A phenylalanine ends the chain of our target, a GIY-YIG nuclease family protein from a Rhodospirillales bacterium. Its aromatic ring lies at a site made of strands, loops and a little helix, and facing it is a helical minibinder of 85 residues. All the structures we discuss are computed, and every effect is judged from the predicted interface, without measurement.

Here is the target: MLNIPRSGQKIFEVAIYNSDVQDLASRHRQHPGFDERWSRPQMRNVVARTESEARDLIAQRFPPEKGFVIQKVCQGRF

And here is the starting binder: MKKEKELSKEKKEAIYILMALLINNVQDKYGSDSKPVKKFKKIIKEFKSSSSGREIAYEFIRDYEKIMKSKSNKKLSLLIKILNQ

The predicted pose of the binder on its target:
């Protein structure tokens, strides 16, 4: 989508990890579906009006049903 | 003089947001703690704190194209278009 941000939209920096990958890594095993980097937080930036919306957008791409956990959400802006 | 085309507040905000979204692709390729991601985060911070940032934005574009080797990215194309207005 080729949108310039509208009034009220902000950048959120979201730290995401996968608890299943983290657990397997602690046992020196690899997860069959996700890269070992997911055992530690990976950052994603999203544009949203609220933290709740940012969390929803992240959950759509990184579903909790697949083991993804949001560690932290920070609002970044000018 | 190169400074005569300072970025408007609206353009600078739009470019900043596009940079922040583009770095997601670098994070996906190299990991969030990687040297390329750290480099781009530093460039974005310099852009945000600058009075104009036009040359910093060109540095971002040049480095991004070199490492990601993609010219068909819609967000990158929009960034370039805004910068050239």

The binder's first helix lays Tyr16, Ile17, Ala20 and Leu21 across the target's Phe78, Pro5, Ile11 and Val47. Further along, polar side chains meet the target strand from Gln42 to Asn45. Replacements are always in the binder, and each mutant is compared with the working design, the best so far.

Introduced into the starting binder, Asn24Val, Gln27Val and Asp33Phe produce a large predicted loss in binding. Asn24 and Gln27, on the first helix, hydrogen-bond to the backbone of target Asn45 and Met43, while loop residue Asp33 pairs with target Arg40. The hydrophobic newcomers cannot make those bonds, a plausible cause, though the mutant has no reliable pose to inspect.

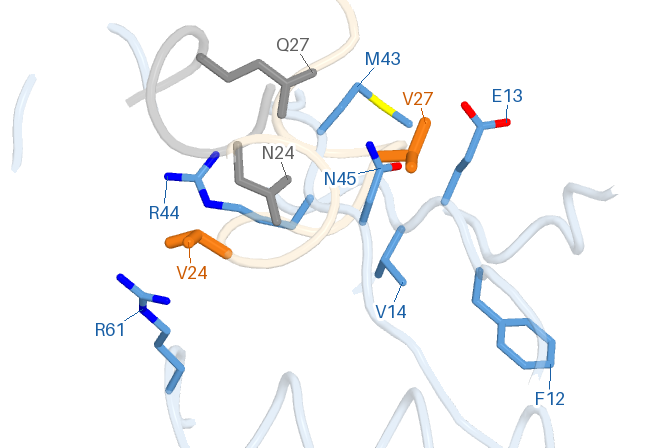
Asn24Val and Gln27Val are overlaid on the earlier pose near target Met43, Arg44 and Asn45, with old side chains gray, new ones orange and target residues blue. Here and below, any dashes link polar atoms that lie close in one sampled model; the text counts only contacts that most of the models share.

Given Leu21Val and Asp28Asn, the model expects diminished binding. The shorter valine hardly reaches target Val47, and neutral asparagine turns a salt bridge with target Arg44 into a hydrogen bond. Either could be responsible.

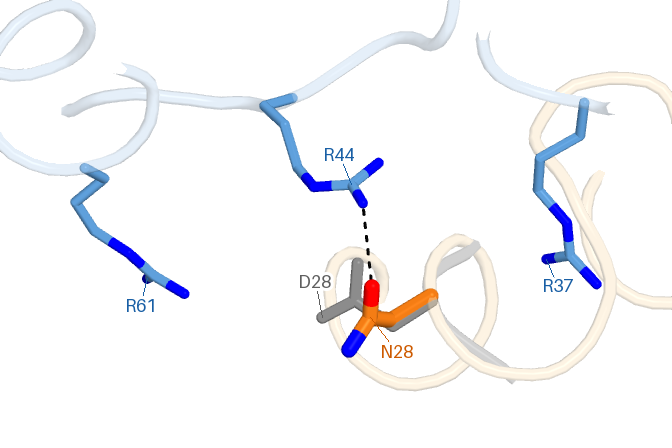
Asp28Asn is shown with target Arg37, Arg44 and Arg61.

With Ile17Ser and Gln27Leu, the predicted interaction is essentially undisturbed. Serine keeps target Pro5 but gives up Ile11. Leucine exchanges the backbone hydrogen bond for packing against target Met43 and Arg44, and binder Leu78 gains target Ile4. Gains may offset losses here, and we keep the starting binder.

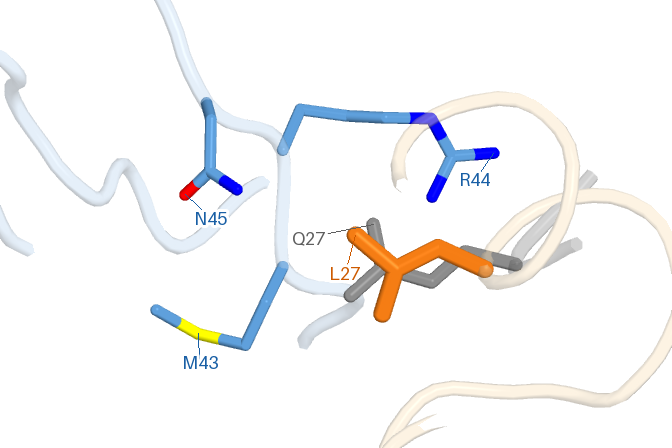
Gln27Leu sits beside target Met43, Arg44 and Asn45.

The Glu13Asn, Lys48Leu, Ile82Val mutant is predicted to be a stronger binder. Asn13 now rests against target Phe78. On the second helix, Leu48 packs against target Arg77 and Phe78, which lysine only grazed, and binder Tyr16 gains a hydrogen bond to the Arg77 backbone. Val82 makes no lasting contact. Closer packing around the ring probably helps, though we cannot divide the credit. All three go into the working design.

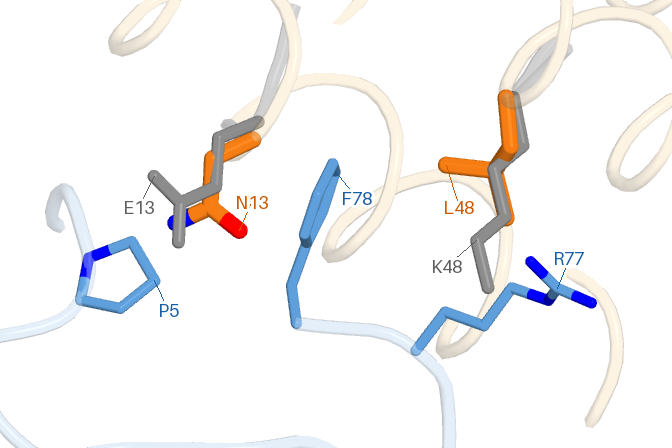
Lys48Leu and Glu13Asn appear with target Pro5, Arg77 and Phe78.

Introduced into this design, Lys74Asn produces a loss in predicted binding. The lysine, on the fourth helix, lay against target Leu2, and asparagine does not. The binder shifts, and its Tyr16 loses both target Ile11 and the bond to Arg77, so the cost may arise far from the replacement.

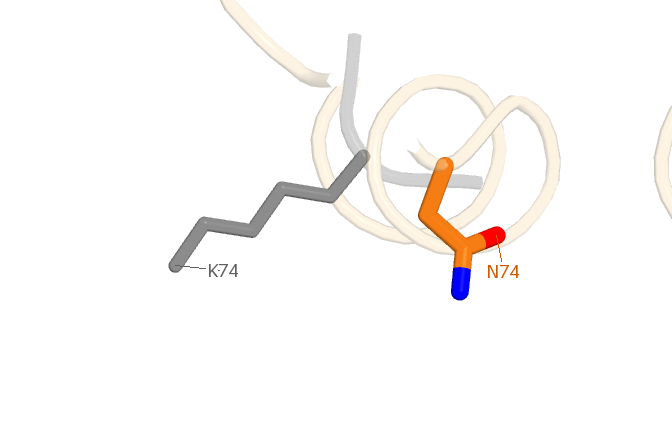
Lys74Asn is shown with the old binder overlaid on the new pose and no target residue close enough to draw.

Given Ile17Val, Leu21Ile and Asn24Tyr, we would expect greatly diminished binding. The first two reshape side chains that cover target Pro5, Ile11 and Val47, while tyrosine puts a bulky ring where a small amide bonded to the target's Asn45 backbone. No dependable pose emerges, so crowding is only a guess.

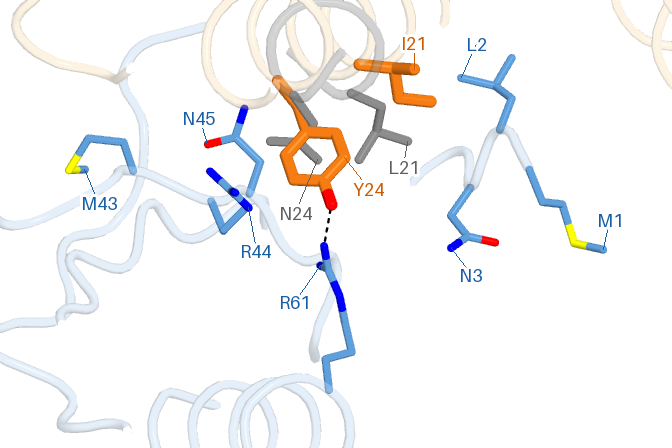
Asn24Tyr and Leu21Ile are drawn with target residues including Met43, Arg44 and Asn45.

Due to Tyr16Phe, Ala20Pro and Leu21Lys, the modelled interaction is severely undermined. Phenylalanine lacks the hydroxyl for bonding to target Arg77, and in a shifted pose it leaves Phe78 for the region around Ile11. Position 20 loses its backbone bond to target Asn45, and lysine abandons Val47. Proline also tends to distort helices, so we have several suspects.

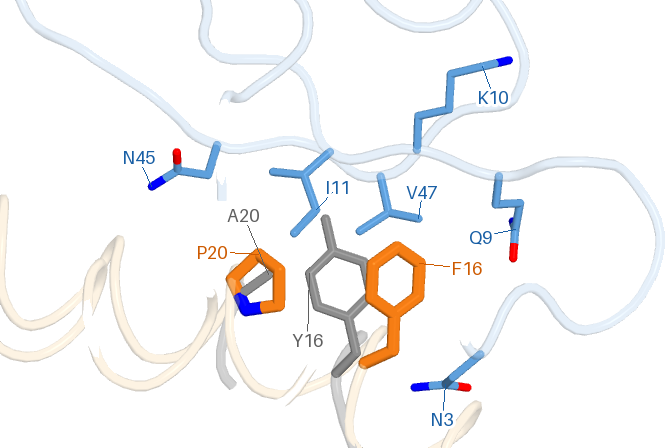
Tyr16Phe and Ala20Pro appear near target Ile11, Asn45 and Val47, with the old binder overlaid on the new pose.

The Lys74Gln mutant is a weaker predicted binder than the working design. Glutamine is longer than asparagine, yet it too loses target Leu2. Again the pose moves, and binder Tyr16 parts from target Ile11 and the Arg77 backbone.

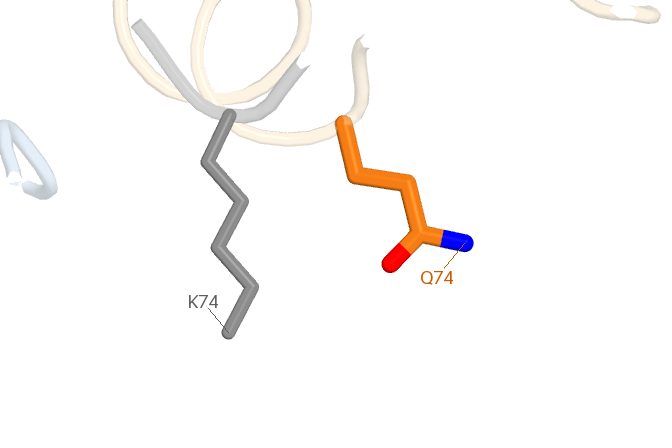
Lys74Gln is shown with the old binder overlaid on the new pose and no target residue within drawing range.

Introducing Ile17Met and Leu78Thr produces no net change in predicted binding. Flexible methionine keeps target Pro5 and Ile11 and adds Lys10. On the binder's fourth helix, threonine gives up target Leu2 and merely brushes Asn3. Contacts around the target's terminal ring also rearrange, and neither replacement is kept.

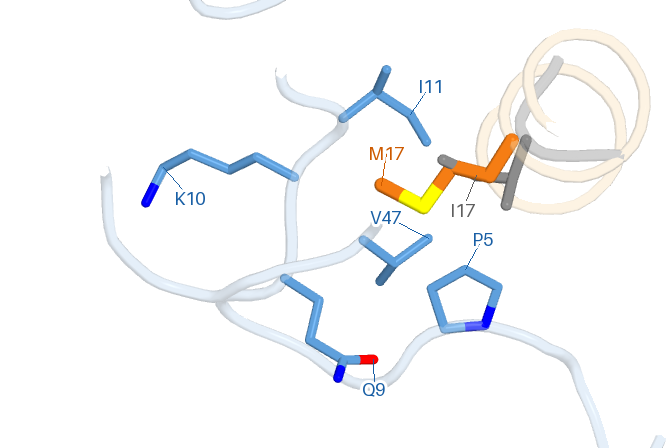
Ile17Met lies among target Pro5, Lys10, Ile11 and Val47.

Given Tyr16Trp alone, the model expects sharply diminished binding. Tryptophan still touches target Phe78 but loses Ile11 and the Arg77 backbone bond, and binder Asn13, Leu21 and Leu48 each lose a contact. A larger ring is evidently no substitute: tyrosine's shape and hydroxyl seem to fit this spot.

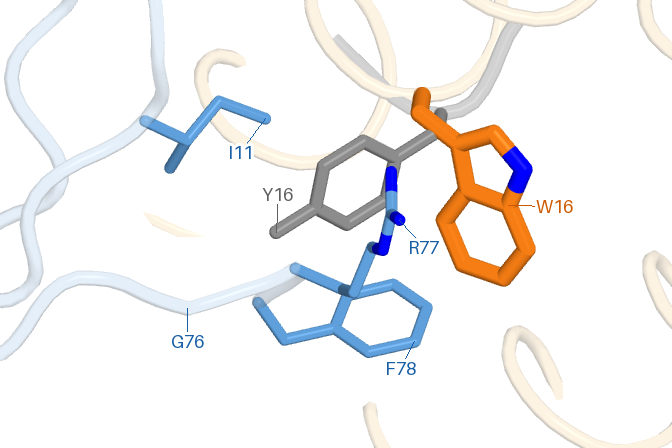
Tyr16Trp is shown with target Ile11, Gly76, Arg77 and Phe78.

Due to Ser32Gln, the predicted interaction is reinforced. In the loop after the first helix, serine bonded to target Gln42 and the Met43 backbone. Glutamine bonds to the backbones of both Pro41 and Met43, presumably thanks to its longer reach. Binder Asn13 also gains a bond to the target's Gln9 backbone, although Leu21 slips off Val47. Gln32 joins the working design.

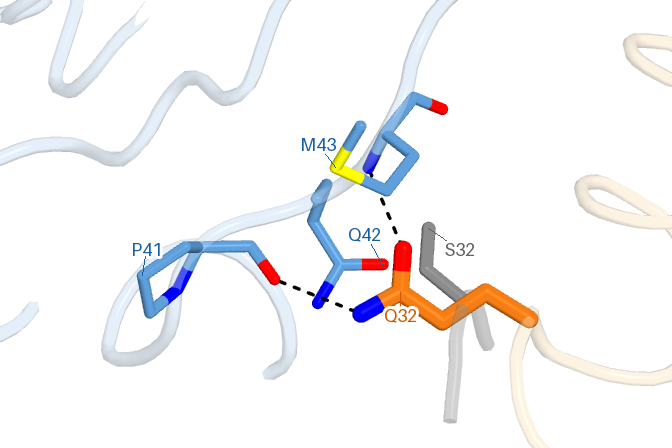
Ser32Gln faces target Pro41, Gln42 and Met43.

The Lys45Arg mutant is about the same as the working design in predicted binding. Arginine reaches from the second helix to target Phe78, where lysine had no stable partner, but binder Tyr16 and Leu48 lose their contacts with target Arg77. The exchange appears even, and we keep lysine.

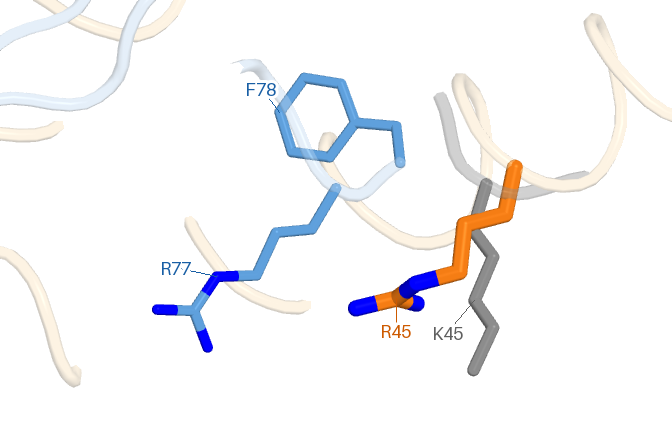
Lys45Arg appears beside target Arg77 and Phe78.

Introduced into the working design, Lys74Glu produces no net change in modelled binding. By now the lysine has no persistent contact, while glutamate packs against target Leu2 and bonds to its backbone. Those contacts do not explain the flat result, but positive charge seems dispensable here in this design. Lysine stays.

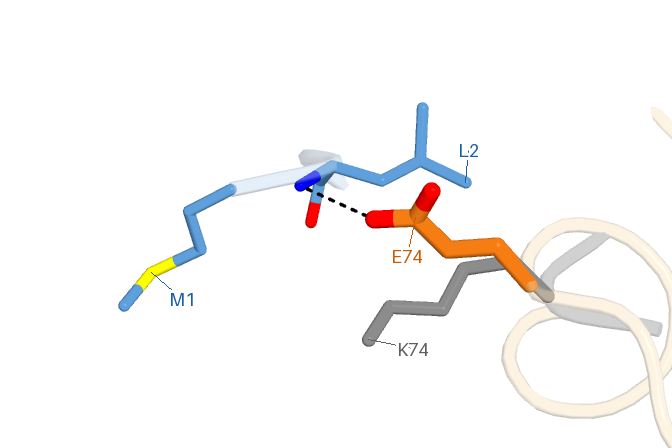
Lys74Glu is drawn with target Met1 and Leu2.

Given Tyr16His and Gln27Ile, the expected binding is diminished. Histidine retains target Ile11 and Phe78 but bonds to the backbone of Phe78 instead of Arg77. Isoleucine loses the Met43 backbone bond and makes only glancing contact. Since Leu27 was tolerated in an earlier mutant, that lost bond may not be the whole explanation.

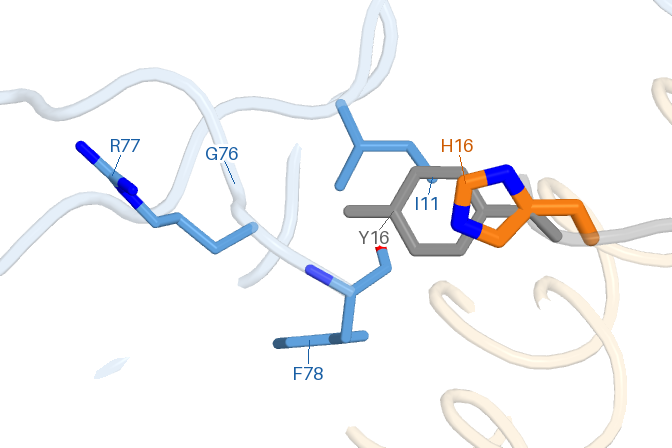
Tyr16His sits among target Ile11, Gly76, Arg77 and Phe78.

With Tyr16Ile, Ile17Tyr and Gln27Ile, the predicted interaction is badly undermined. Ile16 holds only target Phe78, and Ile27 again lacks the Met43 bond. Tyr17 keeps most of the old packing and bonds to the target's Gln9 backbone. The losses at position 16 echo those with tryptophan, making it a likely contributor.

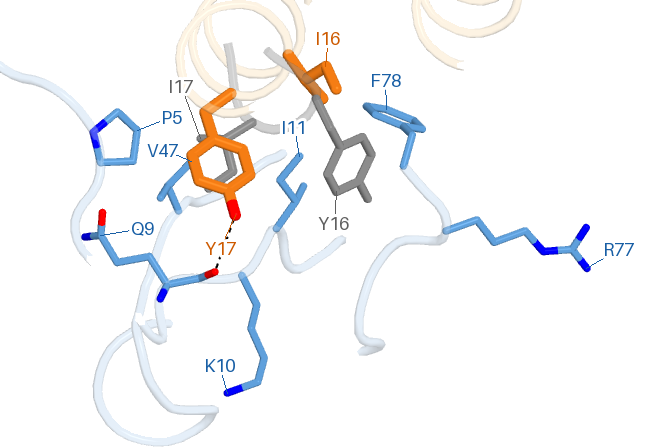
Ile17Tyr and Tyr16Ile are shown with target Pro5, Gln9, Ile11, Arg77 and Phe78.

The Leu18Val, Asn24Trp, Gln32Asn mutant is predicted to be a far weaker binder. It shortens the side chains that reach target Pro5 and the Pro41 and Met43 backbones, and sets a large ring where asparagine met Asn45. The model cannot place it with confidence, as with the other mutants lacking Asn24, though each carries additional replacements.

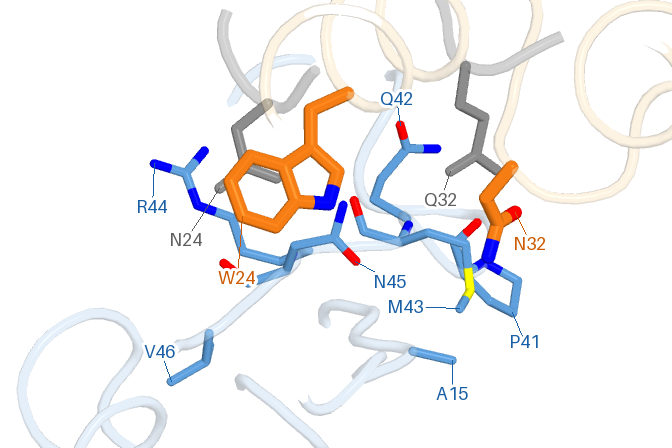
Asn24Trp and Gln32Asn are overlaid on the earlier pose, beside the target stretch from Pro41 to Val46.

Introduced together, Leu18Tyr, Asp28Gln and Lys75Ile produce a large loss in predicted binding. Tyrosine keeps target Pro5 and adds a bond to the Asn3 backbone, while binder Val82 loses target Ile4. Position 75, on the fourth helix, has no steady contact either way. Gln28 forfeits the salt bridge to target Arg44, as Asn28 did, which suggests that the charge matters.

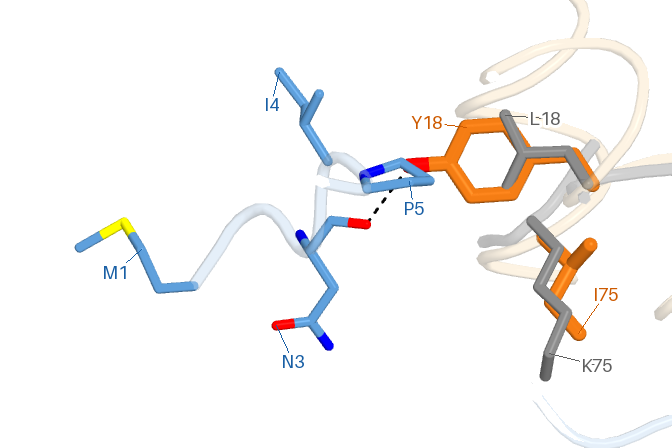
Leu18Tyr and Lys75Ile appear with target Met1, Asn3, Ile4 and Pro5.

Given Glu10Asp and Lys75Ile, the model expects improved binding. Asp10, on the first helix, just grazes target Ser7, Ile75 still has no steady partner, and binder Leu21 regains target Val47. These contacts explain little, but the result suggests that Ile75 alone did not cause the previous loss. We keep both replacements.

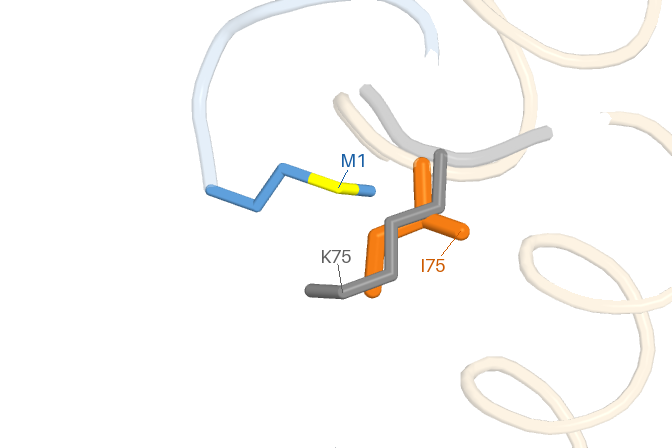
Lys75Ile is shown with target Met1.

That makes this mutant our best design overall, with a confidently modelled interface and far better predicted binding than the start. It carries Glu10Asp, Glu13Asn, Ser32Gln, Lys48Leu, Lys75Ile and Ile82Val.

Here is its sequence: MKKEKELSKDKKNAIYILMALLINNVQDKYGQDSKPVKKFKKIIKEFLSSSSGREIAYEFIRDYEKIMKSKSNKILSLLIKVLNQ

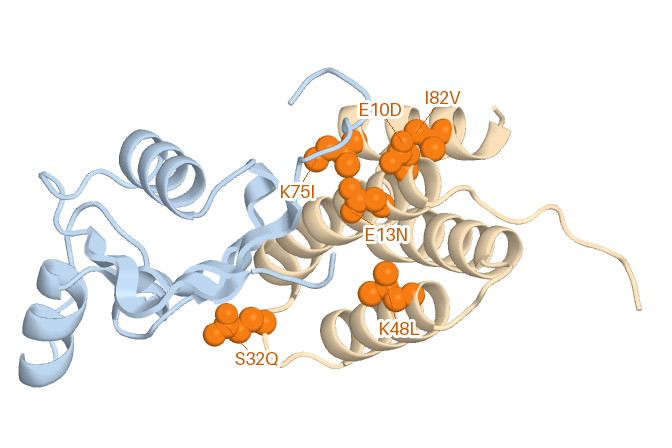
The whole final complex has the target in pale blue, the binder in pale orange and the side chains that differ from the start as orange spheres.

So what does this target want? The predictions favor tyrosine at binder position 16, spanning target Ile11 and Phe78 and bonding to the Arg77 backbone, with Asn13 and Leu48, which arrived together, also against the terminal ring. They favor a nonpolar face of Ile17, Ala20 and Leu21 over target Pro5, Ile11 and Val47, with some latitude at 17.

Along the target's strand, the predictions favor polar partners: a small amide at binder position 24 for the Asn45 backbone, a negative charge at 28 for Arg44, and glutamine at 32 for the Pro41 and Met43 backbones. Gln27 bonds there too, but appears less essential.

They argue against tryptophan at 16 and, in the design where they were tried, asparagine or glutamine at 74. More tentatively, because these came with other replacements, they disfavor proline at 20, lysine at 21, hydrophobic or bulky side chains at 24, and a neutral residue at 28.